The target is a PemK/MazF family toxin from a type II toxin-antitoxin system in an unclassified Sphingomonas: MPLPYHPKPGTIVFCDYSTGFRPPEMIKRRLAVTISPKLKRRNDLVTVVPLSTTAPVPTESWHVEMPEDIPEPWGPGPRWAKCDMVATVGYARLNLPHSKHPVTGARRYHQIEIDPAQVDRLRRAVAAAIGLVIEA

The starting design is an 89-residue minibinder: NAAEDAREIGEILRRQSEILRGWSTRDAVSMLEIMVEHADYQVEDYPAEEARRLYREVLERDLRAARERLAELEASGAAAAEEAAEEQQ

Here is the predicted structure of the unmutated complex.
């Protein structure tokens, strides 16, 4: 189902890469983080970076280790944002993380936002991936 | 200007409502609760305050209507059937 609103930068979403993407691009449904602001008069698009549970070896300037506390149902464990795999996607690829209500079985959506300082780190890692040098 | 802002916000609201119409009522309630909580962000770039307030007011109205609809479906026992049909999609 298309996401019905523009998420704030730093929102954790599910992104469906399974249609239209081809290896070695991302090709699965994955958690991703939104990093773009709402752009005036641009509708239904947002820029995301995917999260992976596989640590990159070696770690490059376009990789960011994410906080371990992504609440249920995704559990603990480190994740790495692969900011070189940045993509601008339509809301139809996106959904919010959700869990089932323990009694009724109904979905409950979660708006999960990472710290703004982490959003800045992701944006800087994207800049590194596209060859832009940003002074500290 | 206020008239232009209101027109653009009306288009956003219409699109959002159309998307949610394809959702089960329970799922739409959960999403609308989040959308109301973050309503100011959605329209922060529009200068007309009256237009920005319209956005929140319509979403709050939509949430109230969705909650009432959910209560009707739960009273009739139809909510579970609606959710099962959505999951098959």

The site combines the target's N-terminal loop (M1 to K8), a strand carrying R107, Y109 and Q111, and a basic loop around K38, K40 and R41. The binder meets it mainly with its first two helices. Its I19, L20, W23, M31, I34 and M35 cover a largely nonpolar patch formed by the target's P2, P4, Y5 and Y109, with polar contacts around the rim.

All structures and binding changes here are a computational model's predictions, not experimental observations. Each design is compared with the current lead, the best design up to that point.

## Design 1: H38Y

The H38Y mutation seems to do nothing for predicted binding. Histidine at this position on the binder's second helix rests against the target's K8 and Q111. Tyrosine keeps those contacts and extends a hydroxyl far enough to hydrogen bond with the target's E113, but the extra bond brings no clear benefit. The starting design remains the lead.

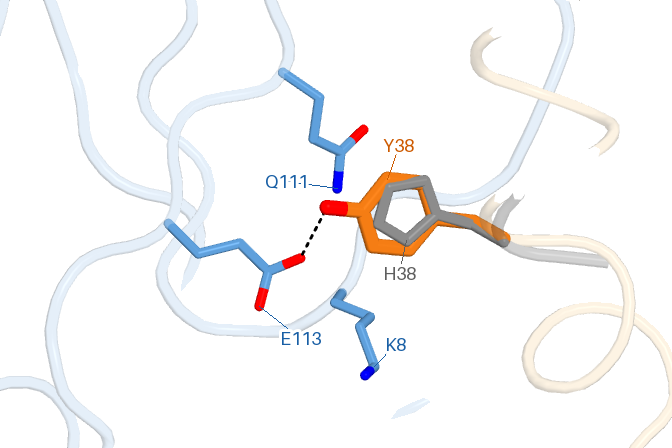
H38Y beside the target's K8, Q111 and E113, with the old side chain in gray, the new one in orange and target residues in blue. Each close-up shows one of several predicted models, with close polar atoms joined by dashes; only those that persist from model to model count as bonds in the text.

## Design 2: S30A

When S30A is introduced, predicted binding improves. On the second helix, serine hydrogen bonds to the backbone of the target's Y109, whereas alanine simply sits against that residue. Alanine favors helices and has no hydroxyl to satisfy, which may explain the gain. Nearby, the binder's E37 picks up a hydrogen bond to the target's Q111. S30A is carried forward in the new lead.

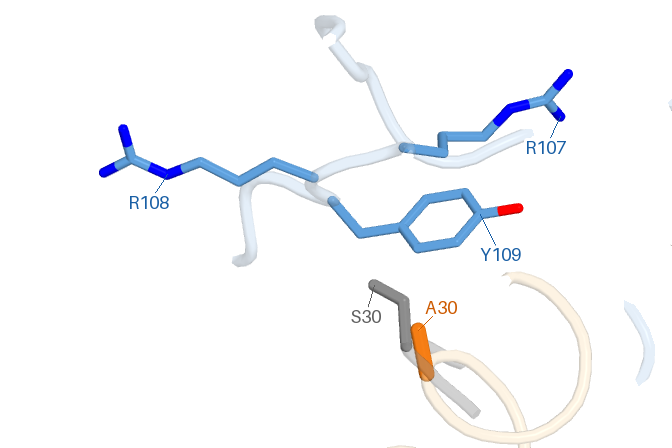
S30A with the target's R107, R108 and Y109.

## Design 3: I12V, P47L, E83M

Binding-wise, the I12V, P47L, E83M variant is predicted to be severely impaired. Shortening I12 on the first helix removes its contact with the target's N43. Loop position 47 has no lasting target contact either way, and M83 on the fourth helix only grazes the target's T104. The binder's I34 and H38 also come away from the target's Y5, but no single mutation can be blamed.

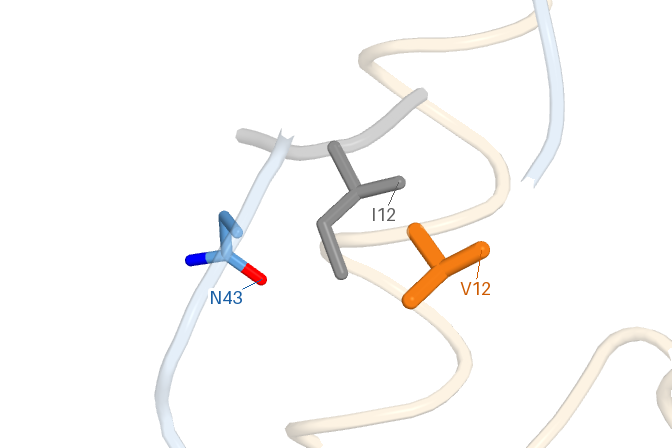
I12V with the target's N43.

## Design 4: H38Y

Made now alongside S30A, H38Y seems to hurt predicted binding. In the current lead, H38 touches the target's Y5 and K8 and hydrogen bonds to Q111. Tyrosine again reaches E113, but gives up the Y5 contact and the Q111 bond, and the binder's E37 loses its own bond to Q111. A mutation that was neutral earlier may cost more here because histidine now has more to lose.

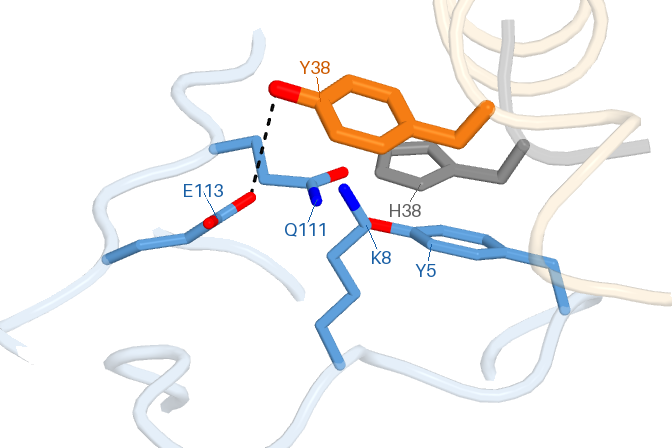
H38Y among the target's Y5, K8, Q111 and E113.

## Design 5: I12N, I34D, E87D

With I12N, I34D and E87D in the current lead, predicted binding declines steeply, and the model cannot place the binder reliably. In the lead, I12 touches the target's N43, E87 pairs with K100, and I34 nestles among Y5, L96, Y109 and Q111. Putting a charge into that mostly nonpolar pocket makes I34D the natural suspect, though it is not tested alone.

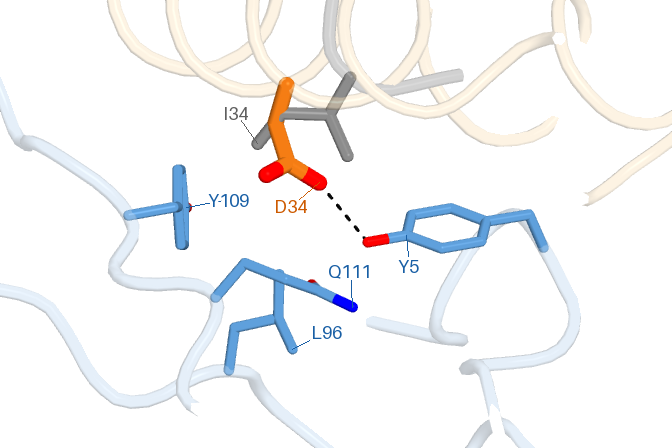
I34D with the target's Y5, L96, Y109 and Q111.

## Design 6: I34F, D45W, Q89D

For the I34F, D45W, Q89D variant, predicted binding is essentially unchanged. Phenylalanine keeps isoleucine's target neighbors and adds H110, suggesting that the pocket has room for a larger hydrophobic group. In the loop after the second helix, tryptophan gives up D45's salt bridge to the target's K38 and backbone hydrogen bond to R41. Position 89 stays off the interface. Gains and losses may cancel, and none of these mutations is kept.

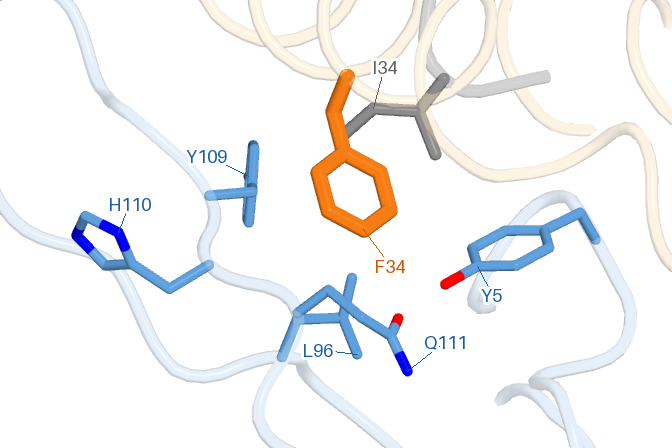
I34F with the target's Y5, L96, Y109, H110 and Q111.

## Design 7: M31Y, H38N, Y41R

Together, M31Y, H38N and Y41R seem to hurt badly, leaving no trustworthy predicted complex. All lie on the second helix. In the lead, M31 fits against the target's P4, Y5 and Y109, H38 bonds to Q111, and Y41 lies along H6, K8 and K38. A rigid tyrosine may not fit where flexible methionine does, but there are no dependable new contacts to check this against.

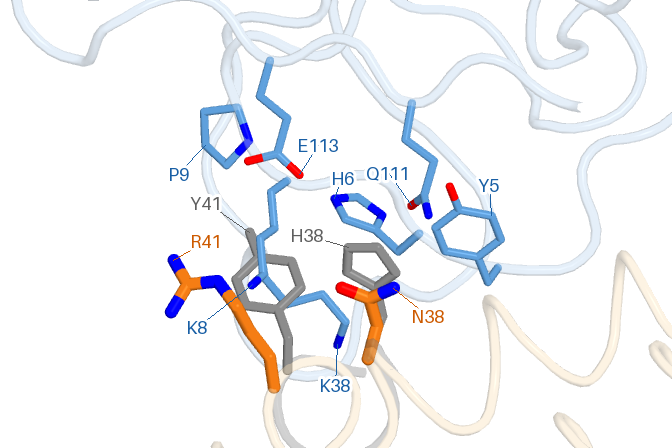
Y41R and H38N, overlaid on the earlier design's pose, near the target's Y5, H6, K8, K38 and Q111.

## Design 8: I19L, A30D, M35F

When I19L, A30D and M35F are introduced, predicted binding falls sharply and the binder's position becomes uncertain. In the lead, I19 covers the target's P2 and P4, A30 meets Y109, and M35 covers P4 and Y5. The mutations reshape nonpolar packing and put a charge against Y109, and either could be responsible.

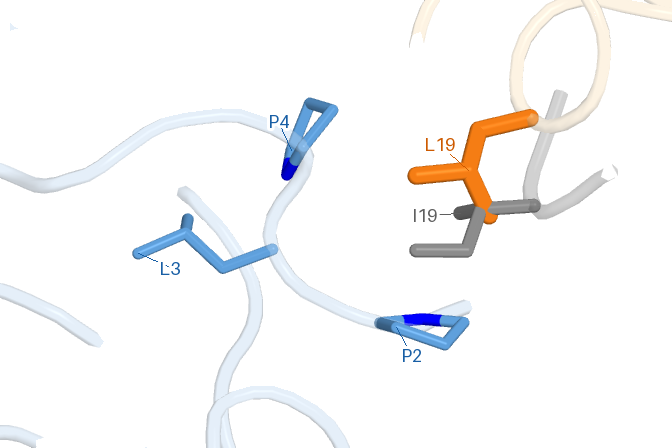
I19L with the target's P2, L3 and P4.

## Design 9: Q16I, I19L, M35F

The Q16I, I19L, M35F variant is predicted to be greatly impaired, again with no credible binding arrangement. Isoleucine cannot make the hydrogen bond that Q16's side chain offers the backbone of the target's P4. I19L and M35F are shared with the previous design, hinting that the fit around P4 is sensitive to shape, though neither is isolated.

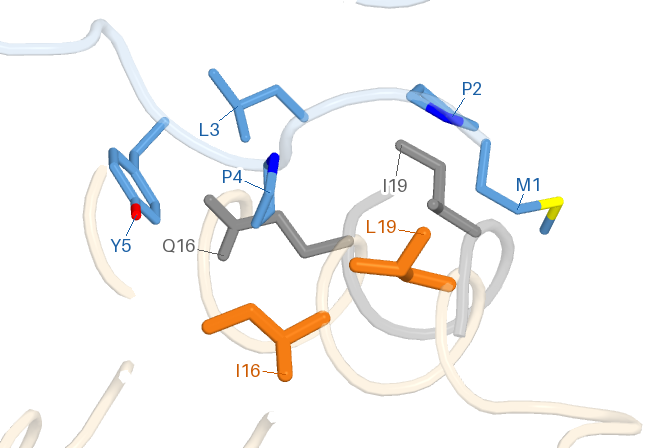
I19L and Q16I along the target's M1 to Y5.

## Design 10: Y41R

Y41R on its own seems to make no real difference to predicted binding. Tyrosine touches the target's H6, K8 and K38 and bonds to the K38 backbone, while arginine keeps only K8. New salt bridges, from the binder's E4 to the target's R41 and the binder's R15 to the target's D44, may compensate. The lead stays, and Y41R alone looks unlikely to account for design 7.

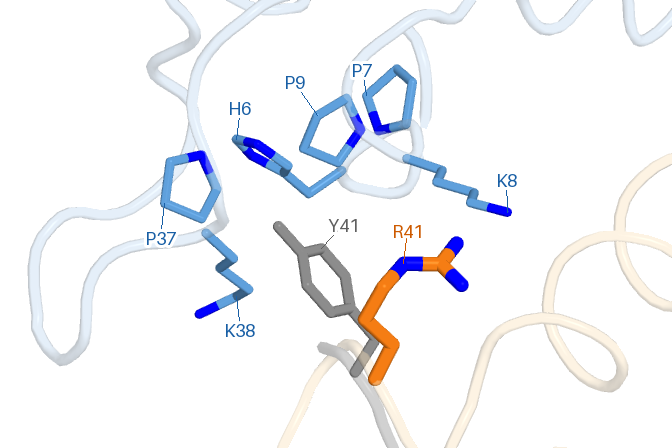
Y41R near the target's H6, K8 and K38.

## Design 11: Q42S

When Q42S goes into the current lead, predicted binding declines. From the end of the second helix, glutamine lies against the target's Y5 and H6 and hydrogen bonds to the H6 backbone. Serine loses all of this and merely brushes the target's K38. It is probably too short to span the gap.

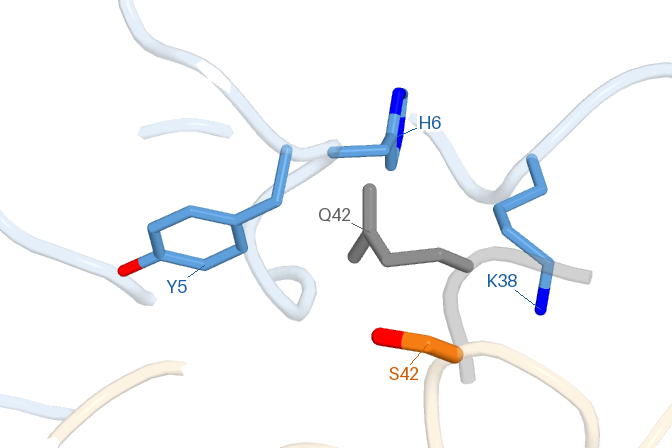
Q42S with the target's Y5, H6 and K38.

## Design 12: E87Q

Binding-wise, E87Q is predicted to leave things about as they are. Glutamate on the fourth helix forms a salt bridge with the target's K100, which neutral glutamine hardly contacts. Exposed ion pairs compete with water and often contribute little, and this one appears dispensable. The lead is unchanged.

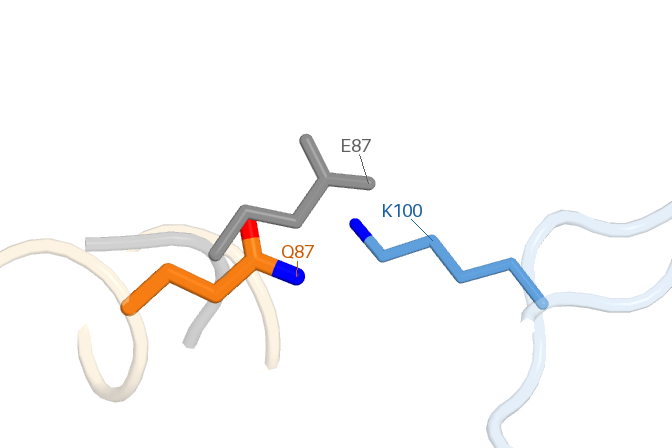
E87Q with the target's K100.

## Design 13: M35H, E37H, Y41F

The combination of M35H, E37H and Y41F seems to hurt predicted binding. H35 keeps methionine's contact with the target's Y5 but loses P4. H37 drops glutamate's hydrogen bond to Q111, and the binder's H38 loses its Q111 bond too. F41 spreads along the target's H6 to P9 but lacks the hydroxyl that can bond to the K38 backbone. Any of these losses could contribute.

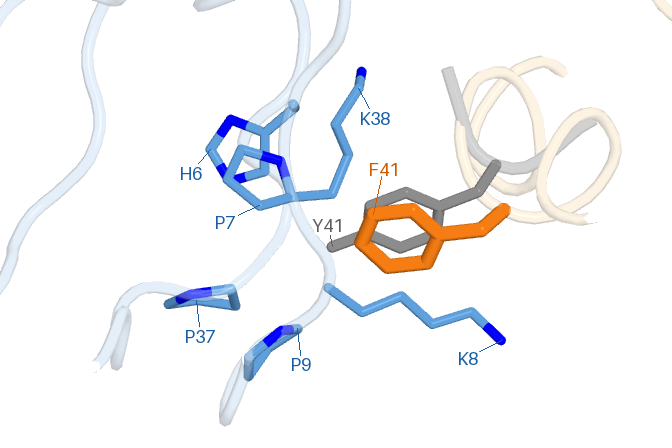
Y41F beside the target's H6 to P9, P37 and K38.

## Design 14: A30I

With A30I in the current lead, predicted binding holds steady. Isoleucine leans on the target's Y109 just as alanine does. The position seems to suit a nonpolar side chain without rewarding extra bulk, so alanine stays.

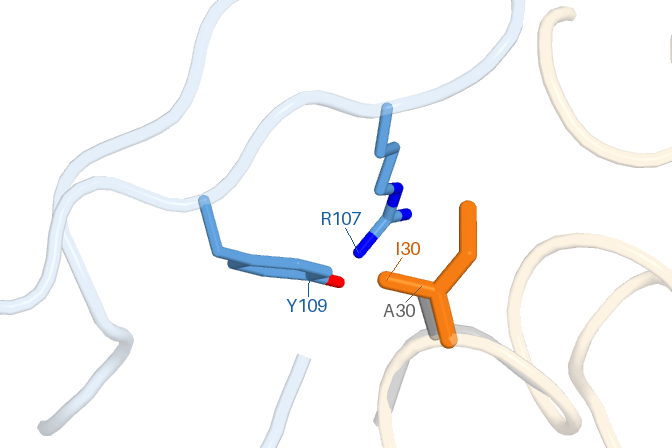
A30I with the target's R107 and Y109.

## Design 15: Y41H

The Y41H variant is predicted to have impaired binding. The smaller ring retains the target's K8 but loses H6 and K38, including the backbone hydrogen bond. Arginine sheds the same contacts in design 10 without a penalty, so the contacts alone do not explain this result.

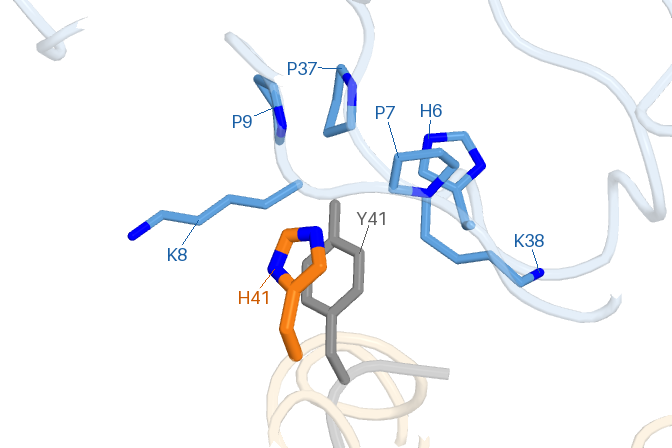
Y41H near the target's H6, K8 and K38.

## Design 16: D27R

The D27R mutation seems to help predicted binding. Near the start of the second helix, aspartate forms a salt bridge with the target's R107, so reversing its charge puts like charges side by side. Yet arginine still lies against R107 and adds a hydrogen bond to the target's Y109, while the binder's E4 gains a salt bridge to the target's R41. Arginine's reach and hydrogen bonding may outweigh the repulsion. D27R joins S30A in the new lead.

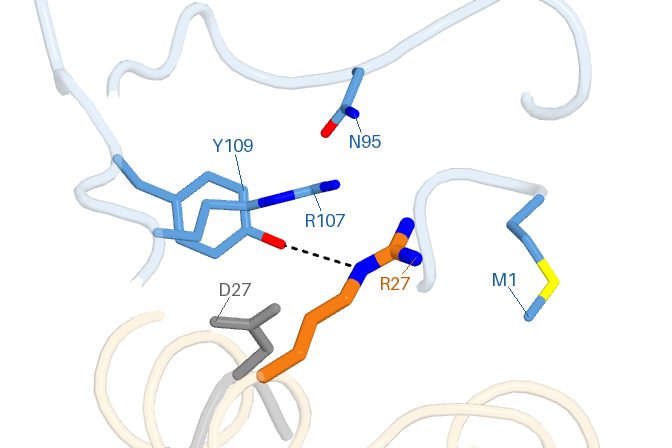
D27R with the target's M1, N95, R107 and Y109.

## Design 17: R26S, R27K, Y41H

When R26S, R27K and Y41H are introduced, predicted binding declines. S26 loses arginine's contact with the target's A106. K27 remains a positive charge near R107 and touches Y109, but no longer hydrogen bonds to it. H41 again keeps only the target's K8. Since Y41H is unfavorable by itself in an earlier lead, the drop cannot be assigned to lysine.

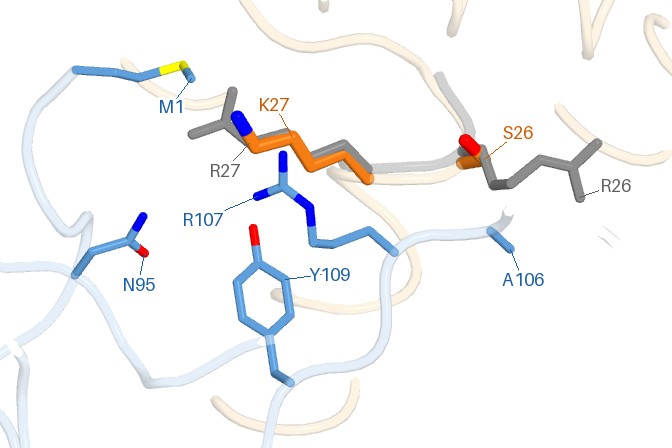
R27K and R26S near the target's A106, R107 and Y109.

## Design 18: Y41H, Q42M, D45N

Binding-wise, the Y41H, Q42M, D45N variant is predicted to be improved. H41 once more touches only the target's K8. M42 gives up glutamine's Y5 contact and hydrogen bonds, but unlike serine it still reaches H6, and it also lies against K38. N45 trades aspartate's salt bridge with K38 for a hydrogen bond to its backbone.

On the first helix, the binder's E8 switches its salt bridge from the target's R41 to K38 and bonds to the R41 backbone, while the binder's D5 pairs with the target's K40. This rearrangement may underlie the gain, but the credit belongs to the mutations as a set, and all are kept.

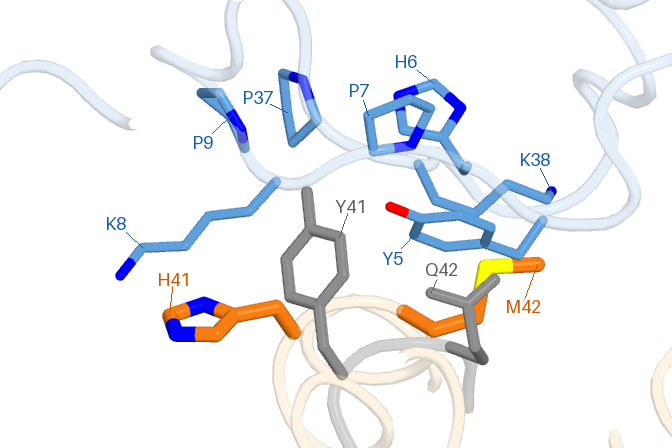
Y41H and Q42M with the target's Y5 to P9, P37 and K38.

## The final design

The best design overall is design 18, carrying D27R, S30A, Y41H, Q42M and D45N. It is predicted to bind far better than the start, with a confidently modelled interface.

Its sequence is: NAAEDAREIGEILRRQSEILRGWSTRRAVAMLEIMVEHADHMVENYPAEEARRLYREVLERDLRAARERLAELEASGAAAAEEAAEEQQ

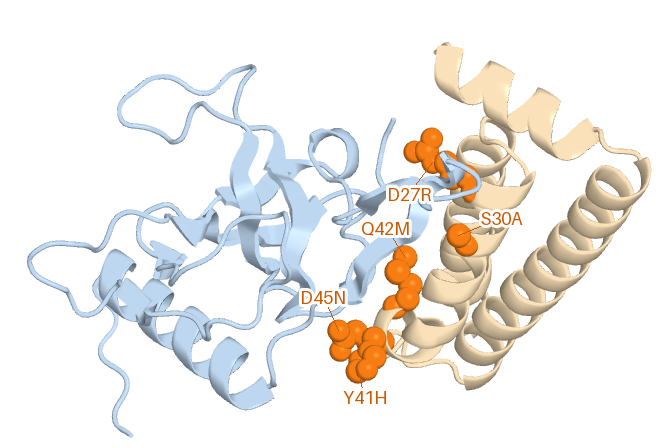
The final complex, with the target in pale blue, the binder in pale orange and side chains that differ from the start as orange spheres.

## What this target wants

The predictions favor a nonpolar core over the target's P2, P4, Y5 and Y109, supplied by the binder's I19, L20, W23, M31, I34 and M35, with Q16 bonding to the P4 backbone. Alanine or isoleucine suits position 30, and phenylalanine appears tolerable at 34. Charges at 30 or 34 and aromatic replacements at 31 or 35 look risky, although they appear only in combinations.

At the rim, the predictions favor arginine over aspartate at binder position 27, despite the target's nearby R107, and keeping E37 and H38 bonded to the target's Q111. Position 42 seems to need a side chain long enough to reach the target's H6. The binder's acidic E4, D5 and E8 complement the target's K38, K40 and R41, while the outlying salt bridge to K100 matters little. The predictions argue against serine at 42, tyrosine at 38, and histidine at 41 unless it comes with M42 and N45.